# Designing a nanobody against a Crp/Fnr family regulator

The target is a Crp/Fnr family transcription regulator from Alphaproteobacteria.

Target sequence: MAIDALVKPLMNVAIFQGLKPLQITEIARRAERVVYRPGQAIIEEDVDGDAAVLIVSGDAVRISGPGCEGAPREIAQGALLGEMAMLIETQHSSTVIARGSVRALRITRADLHAQMEEDPAVADHFVGKITGRLTRLAQELRTVDATLGGGQENLADATVH

Starting nanobody, numbered sequentially along the chain: QVQLVESGGGLVQAGGSLRLSCGASGTTSNIFRRGWYRQASGKQRELVASINIDGNIHYADSVKGRFTISRDNAKNTVYLQMNSLKPEDTAVYYCKAGEYTDNSASRYWGQGTQVTVSS

In silico complex, binder last:
Amino acid sequence: MAIDALVKPLMNVAIFQGLKPLQITEIARRAERVVYRPGQAIIEEDVDGDAAVLIVSGDAVRISGPGCEGAPREIAQGALLGEMAMLIETQHSSTVIARGSVRALRITRADLHAQMEEDPAVADHFVGKITGRLTRLAQELRTVDATLGGGQENLADATVH
Amino acid sequence: QVQLVESGGGLVQAGGSLRLSCGASGTTSNIFRRGWYRQASGKQRELVASINIDGNIHYADSVKGRFTISRDNAKNTVYLQMNSLKPEDTAVYYCKAGEYTDNSASRYWGQGTQVTVSS
Repeated sequence: MAIDALVKPLMNVAIFQGLKPLQITEIARRAERVVYRPGQAIIEEDVDGDAAVLIVSGDAVRISGPGCEGAPREIAQGALLGEMAMLIETQHSSTVIARGSVRALRITRADLHAQMEEDPAVADHFVGKITGRLTRLAQELRTVDATLGGGQENLADATVH
Repeated sequence: QVQLVESGGGLVQAGGSLRLSCGASGTTSNIFRRGWYRQASGKQRELVASINIDGNIHYADSVKGRFTISRDNAKNTVYLQMNSLKPEDTAVYYCKAGEYTDNSASRYWGQGTQVTVSS
């Protein structure tokens, strides 16, 4: 897989939107190209994650996870699996299985952190994305708290469940 | 429809060993992964070790090098050999089986077996 062919799929991933093309190219250059064979797990529920996995091509299915119980769900081409695992130490919350041959790109936390150290704008980008998600969650929680006649709130406490 | 039964728990001194067993019965043909979880008092349940149908194994960092998962397909049984036990390993240990078909995905749990490591 040529690096140029990976830039557009990566740019279309929501958490990468806002990075410059050269920054995306560097993510692709550092990443590991992998092929999963039928039956292999791409990510596994409750396993410590060290990377996010971009599905470049092939038939993959999610078979467990929050909100995805009961039936397998097909994974779209271009999906980024386990995205938080490339940023922080965490466990995967779902299992995704290759049903056919799956070509993927592994973006490891170690490589992404090394890029962040070399290019602080990339670090600022991801901090902004994560902070934005937490701010939106906090606003939703304040709406619930106000309805229940809420008490004092600390802005730093906005990540409650 | 899978039933899982754990055995082999007990009280052991730090530095000791135990071997847990998890027998599976019922319709086991669609099981793709077997694993051991543990839950210490007041903590969330955590994965200890798992083994996929293709033989791939995962261990939690806290037990790597001390615990070994293995299986006996003829007996539909998985084992957890626990060596160099520490008080921090004290927990209820549960086995888990994951299964899927084209139209369904299910998880099965045993009832748990207590492991207590004293020192």

All structures and binding changes here are computed, and none is measured.

## CDR1 and CDR3 at the target surface

Problem: What does R33I, in the nanobody's CDR1, do to the starting design?

Solution: Predicted affinity decreases sharply. The binder's Arg33 forms a salt bridge with target Glu44, which uncharged isoleucine cannot do. The variant has no reliable modelled position on the target, suggesting that this charge pair helps anchor it.

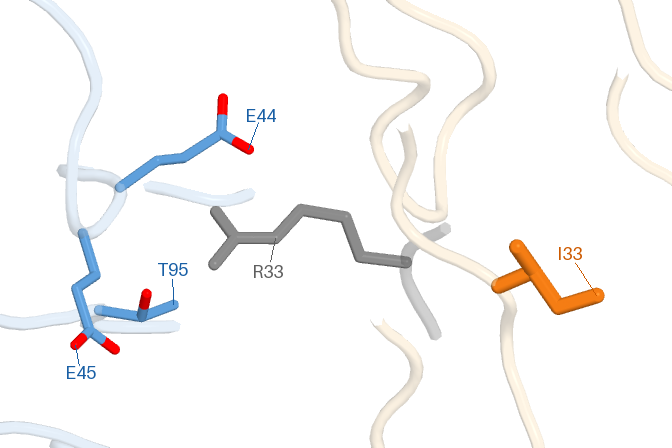
R33I overlaid on the earlier pose near target Glu44, Glu45 and Thr95, with the old side chain gray, the new one orange and target residues blue. Dashes in these pictures mark polar contacts in a single prediction; some don't hold up in repeat predictions, and the text doesn't count them.

Problem: How does Y100L in CDR3 fare?

Solution: Computed binding goes far down. The binder's Tyr100 rests against Ile63 and Ile97, on the target's strands. Leucine is also hydrophobic but may be a poor replacement for a broad ring, and no convincing complex emerges.

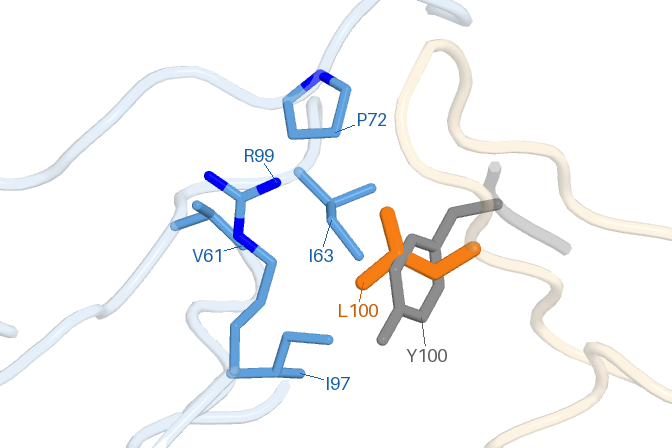
Y100L beside target Val61, Ile63, Pro72, Ile97 and Arg99.

Problem: What about Y100F at the same position?

Solution: It is predicted to impair binding severely. Phenylalanine keeps the ring and drops only the hydroxyl, yet the binder's placement becomes uncertain. Tyrosine's contacts with the two target isoleucines do not explain why the hydroxyl would matter.

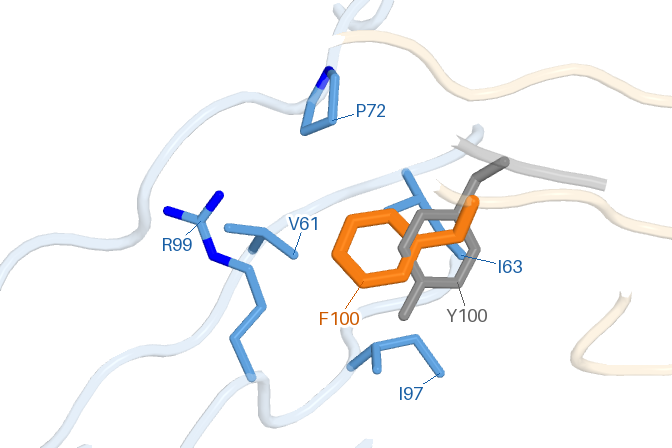
Y100F with target Val61, Ile63, Pro72, Ile97 and Arg99.

Problem: What comes of D54P+D102Y+S104H+R107E, spanning CDR2 and CDR3?

Solution: Predicted affinity decreases greatly. The binder's Asp54 only grazes target Gln40, while Asp102 and Ser104 brush the target's Gly70–Pro72 loop. Binder Arg107 has a salt bridge to target Glu45 that glutamate cannot keep. No dependable pose remains, and the four substitutions cannot be judged separately.

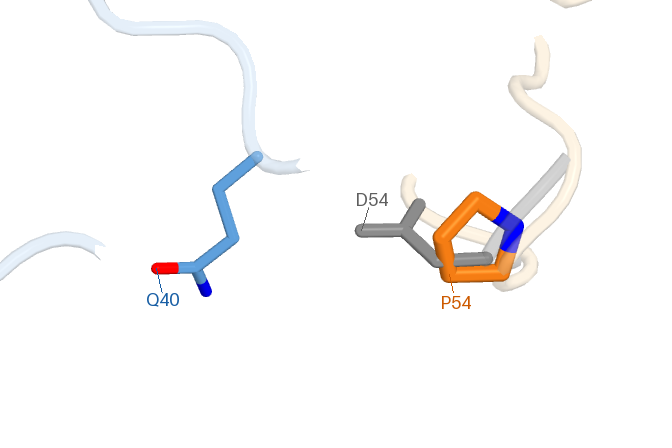
D54P overlaid on the earlier pose near target Gln40.

Problem: How does the design respond to F32N in CDR1?

Solution: Computed binding goes down steeply. The binder's Phe32 lies against target Ile63, Thr95 and Ile97. Small, polar asparagine probably suits this largely nonpolar patch poorly, and the modelled complex becomes unreliable.

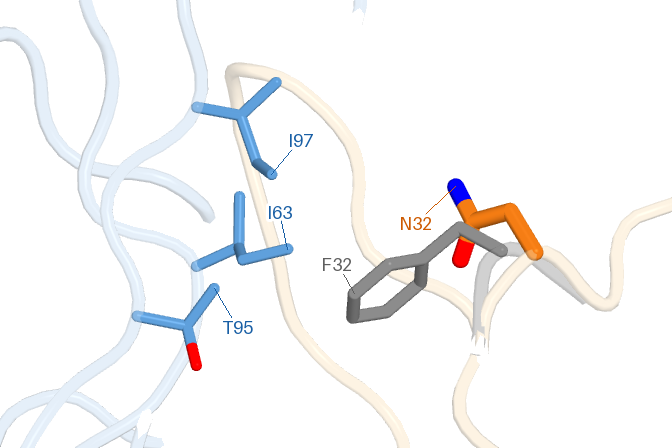
F32N overlaid on the earlier pose beside target Ile63, Thr95 and Ile97.

Problem: What is the effect of N52F+D54H+D102W+A105L?

Solution: The combination is predicted to impair binding heavily, leaving no trustworthy pose. In CDR2, phenylalanine cannot keep Asn52's hydrogen bond to target Glu44. In CDR3, leucine might crowd the spot where Ala105 meets target Ile63 and forms a backbone hydrogen bond with Gly70. Binder positions 54 and 102 start with only faint contacts, but any of the four could contribute.

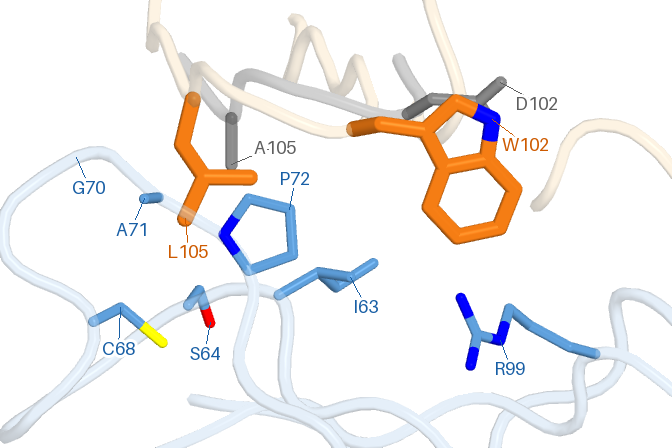
A105L and D102W near target Ile63, Ser64, Cys68, Gly70, Ala71, Pro72 and Arg99.

Problem: Where does T101L in CDR3 lead?

Solution: Predicted affinity decreases by a wide margin, and the binder has no settled placement. Its Thr101 hardly reaches target Pro72, so contacts offer little explanation. Threonine may instead support the shape of CDR3.

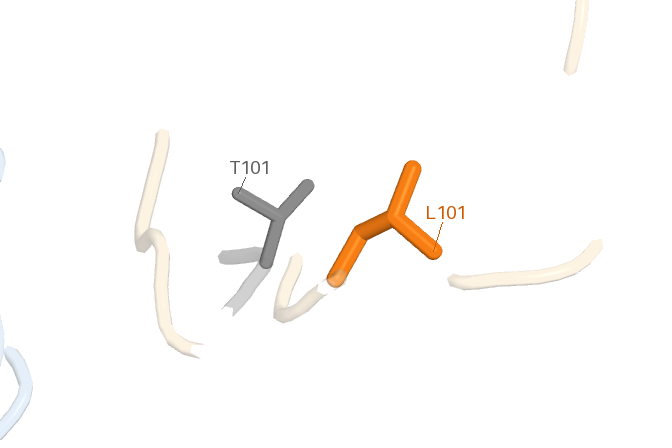
T101L, with no target residue close enough to be drawn.

Problem: How does F32L+R33K+D102E+R107D compare with the starting design?

Solution: Computed binding goes down dramatically. The set shrinks the binder's hydrophobic side chain at 32, lengthens the peripheral acid at 102, and alters both arginines that pair with target Glu44 and Glu45. Lysine keeps the charge while aspartate reverses it. With no credible pose, the loss cannot be assigned to one substitution.

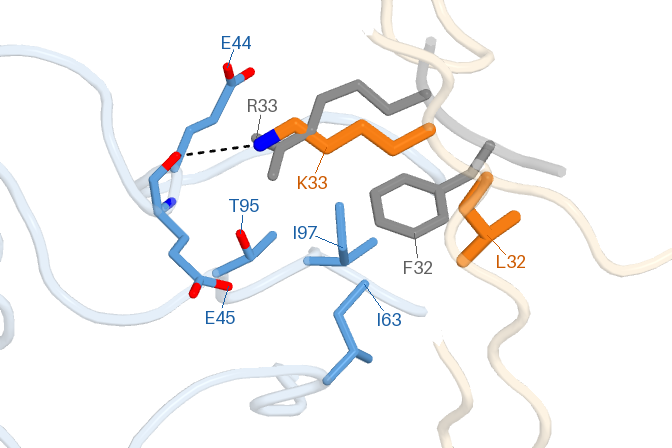
R33K and F32L near target Glu44, Glu45, Ile63, Thr95 and Ile97.

Problem: What happens with F32T alone?

Solution: Predicted affinity decreases. Threonine makes no consistent target contact, whereas the binder's Phe32 covers Ile63, Thr95 and Ile97. It is probably too short to reach them. The starting sequence remains the working design.

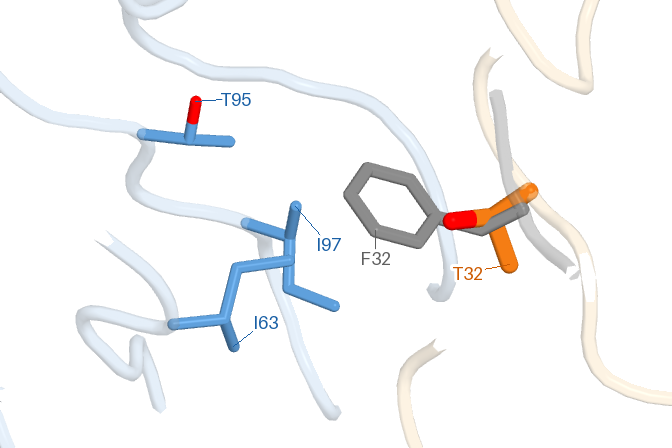
F32T beside target Ile63, Thr95 and Ile97.

## CDR2 and the target's acidic loop

Problem: What does N52W+D102E do?

Solution: Computed binding goes up, and this becomes the working design. Like the asparagine it replaces, the binder's Trp52 hydrogen-bonds to target Glu44, but it also lies against Ala41, Glu44, Thr95 and Ile97. An indole offers both an NH donor and a broad nonpolar face, which seems to suit this mixed surface. Binder Glu102 still only skims target Pro72, so Trp52 is the likelier contributor, though it is not tested alone.

Other binder residues adjust too. Arg33 now presses against target Glu44, Ser50 hydrogen-bonds to it, and Lys96 forms a salt bridge with Glu45. Phe32 gives up Thr95 and Ile97.

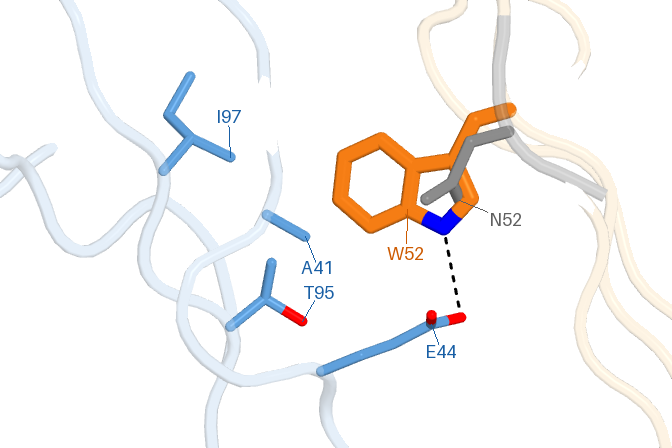
N52W among target Ala41, Glu44, Thr95 and Ile97.

Problem: How does R107D in CDR3 affect the new working design?

Solution: It is predicted to improve binding and is carried forward. By now the binder's Arg107 has lost its salt bridge and merely brushes target Ser64 and Gly65, so there is little to give up. Asp107 sits near target Glu45, a like-charge pairing that would normally be unfavorable. The contacts do not account for the gain.

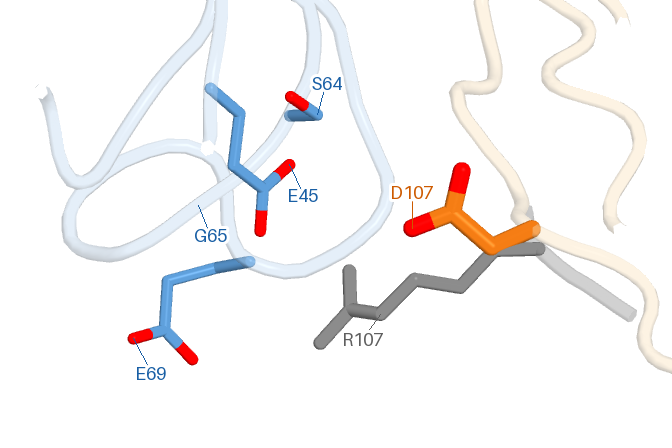
R107D near target Glu45, Ser64, Gly65 and Glu69.

Problem: And D54L, in CDR2?

Solution: Predicted affinity decreases, so the binder keeps Asp54. The aspartate has no lasting target contact here, while leucine leans on target Gly39. An added contact need not help, and a hydrophobic group may be poorly suited to this edge of the interface.

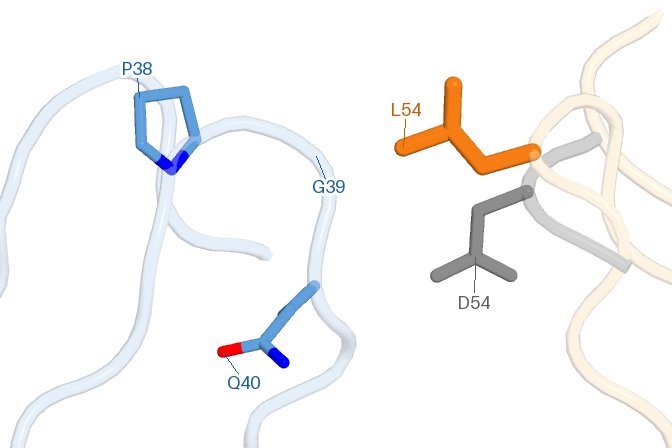
D54L next to target Pro38, Gly39 and Gln40.

## CDR3, Ile63 and the Gly70–Pro72 loop

Problem: What results from F32S+Y100F+S104G+A105V?

Solution: Computed binding goes down drastically, with no reliable pose. The binder's Phe32, Tyr100 and Ala105 all touch target Ile63, and all change at once, while glycine at 104 may loosen CDR3. The earlier losses with Y100F and with small polar residues at 32 make those likely suspects, but nothing here isolates them.

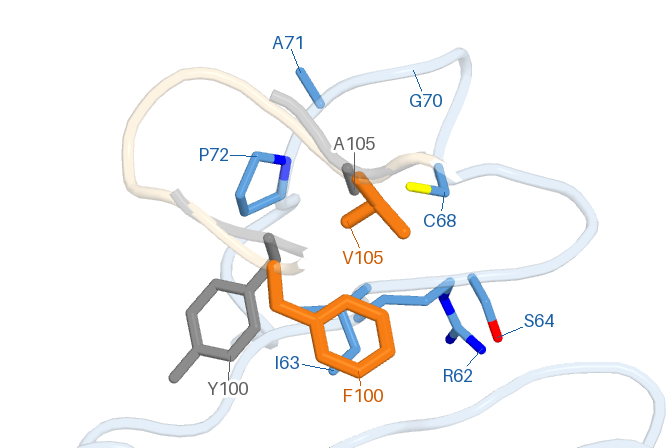
Y100F and A105V overlaid on the earlier pose near target Arg62, Ile63, Ser64, Cys68 and Gly70–Pro72.

Problem: How does Y100L fare now that the working design carries Trp52, Glu102 and Asp107?

Solution: It is predicted to impair binding, though less than before. The binder's Leu100 keeps target Ile63 and touches Pro72 but lets go of Ile97. Binder Arg33 also loses a hydrogen bond to the backbone of target Glu45, and Lys96 loses its salt bridge to that residue. Tyr100 stays, and may help seat the rest of the interface.

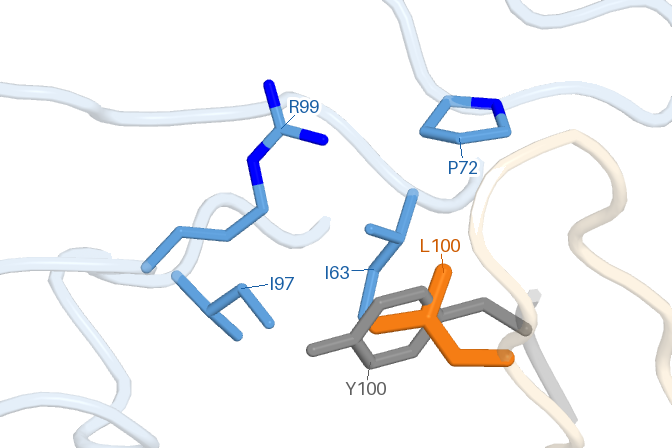
Y100L beside target Ile63, Pro72, Ile97 and Arg99.

Problem: What is the outcome of F32L+N103Q+S104Y+A105T?

Solution: Predicted affinity increases, and all four substitutions join the working design. The binder's Thr105 keeps alanine's backbone hydrogen bond to target Gly70 and its contact with Ile63, trades Ala71 for Pro72, and adds a hydrogen bond to the backbone of Ile63. Threonine's methyl and hydroxyl plausibly suit a spot with both nonpolar side chains and exposed backbone.

Binder Leu32 touches target Ile63 and Ile97 only lightly, and Gln103 and Tyr104 skim the Gly70–Pro72 loop as their predecessors do. Thr105 shows the clearest new interaction, but the gain belongs to the set.

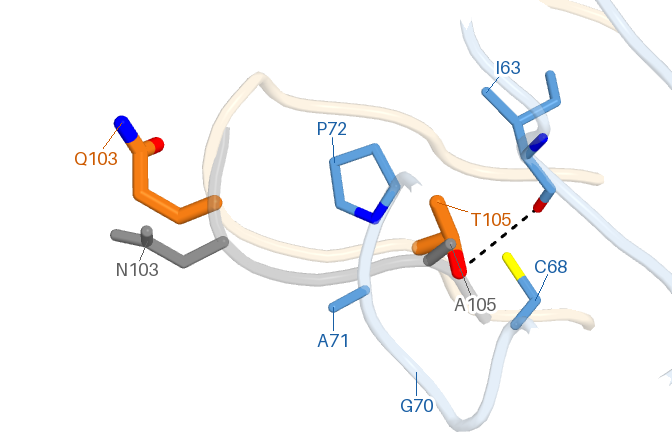
A105T and N103Q near target Ile63, Cys68, Gly70, Ala71 and Pro72.

Problem: What does Y100W change?

Solution: Computed binding stays about level. The binder's Tyr100 now covers target Val61, Ile63, Pro72 and Ile97. Tryptophan keeps all four and reaches Arg99, so a larger ring appears to fit without adding benefit. The working design retains tyrosine.

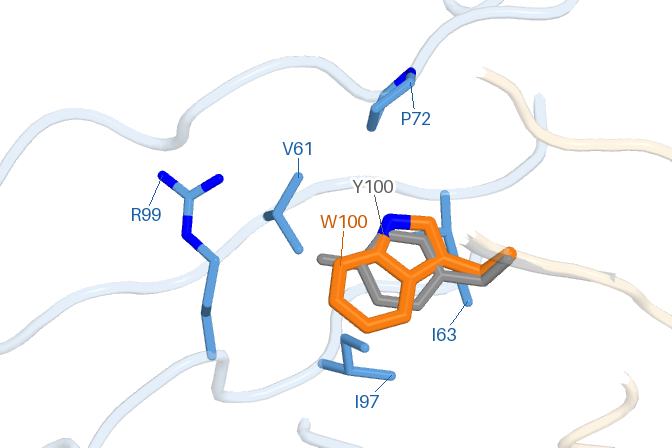
Y100W against target Val61, Ile63, Pro72, Ile97 and Arg99.

Problem: How about Y104F, further along CDR3?

Solution: Predicted affinity is essentially unchanged. Either ring at binder position 104 just grazes target Gly70, Ala71 and Pro72, so the hydroxyl seems to contribute little. Tyr104 stays.

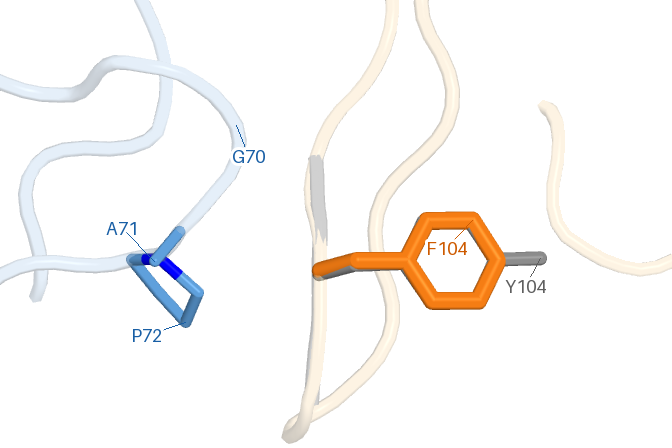
Y104F beside target Gly70, Ala71 and Pro72.

Problem: What follows from S50R+Y100I, in CDR2 and CDR3?

Solution: Computed binding goes down, and the pair is not kept. The binder's Arg50 replaces serine's hydrogen bond to target Glu44 with a salt bridge and packing, but Ile100 holds only Ile63 of tyrosine's four partners. Binder Arg33 shifts, losing its packing on Glu44 and its bond to the Glu45 backbone while gaining a salt bridge to Glu45 and hydrogen bonds to Ser64 and Thr95. The lost hydrophobic coverage may outweigh these new polar links, although the two substitutions are not separated.

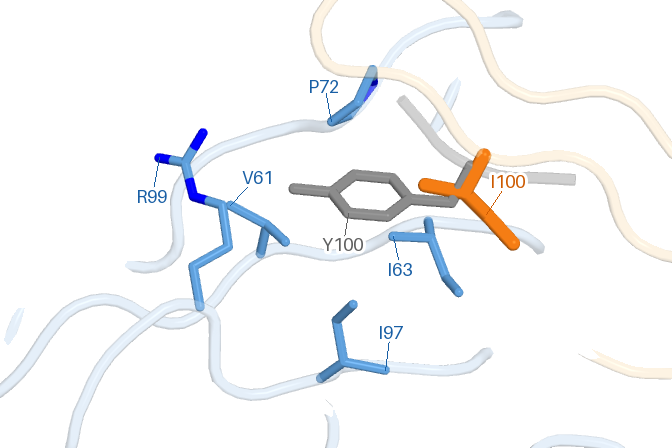
Y100I near target Val61, Ile63, Pro72, Ile97 and Arg99.

## The whole interface

The best design is F32L+N52W+D102E+N103Q+S104Y+A105T+R107D. Its predicted affinity is far above that of the starting nanobody, and its interface is modelled with confidence.

Final sequence: QVQLVESGGGLVQAGGSLRLSCGASGTTSNILRRGWYRQASGKQRELVASIWIDGNIHYADSVKGRFTISRDNAKNTVYLQMNSLKPEDTAVYYCKAGEYTEQYTSDYWGQGTQVTVSS

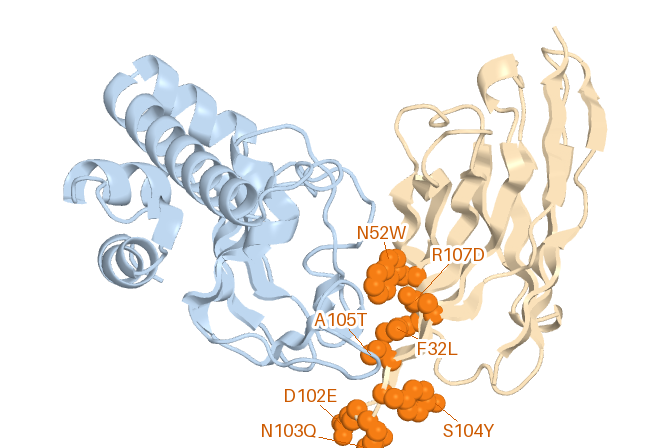
The final complex, with the target pale blue, the binder pale orange and side chains that differ from the start as orange spheres.

On the target's acidic loop, the predictions favor positive charges and hydrogen-bond donors. Binder Arg33, Ser50 and Trp52 converge on Glu44, and Lys96 pairs with Glu45. The nanobody's framework Tyr37 and Leu47 meet target Asp46, and its His58 meets Val47, though these positions are never varied.

Over the nonpolar patch around target Ile63 and Ile97, the predictions favor large aromatic side chains that carry a polar group: tryptophan at binder position 52, and tyrosine or tryptophan at 100. At 105, the best design has a compact threonine that bonds to the target's backbone. Binder position 104 accepts either tyrosine or phenylalanine, and aspartate is favored over arginine at 107 once Trp52 and Glu102 are present, despite nearby target Glu45.

The computed results argue against isoleucine at binder position 33, leucine or phenylalanine at 100, small polar residues at 32, and leucine at 54 or 101. They also caution against choosing by contacts alone, since several designs add one with no predicted benefit.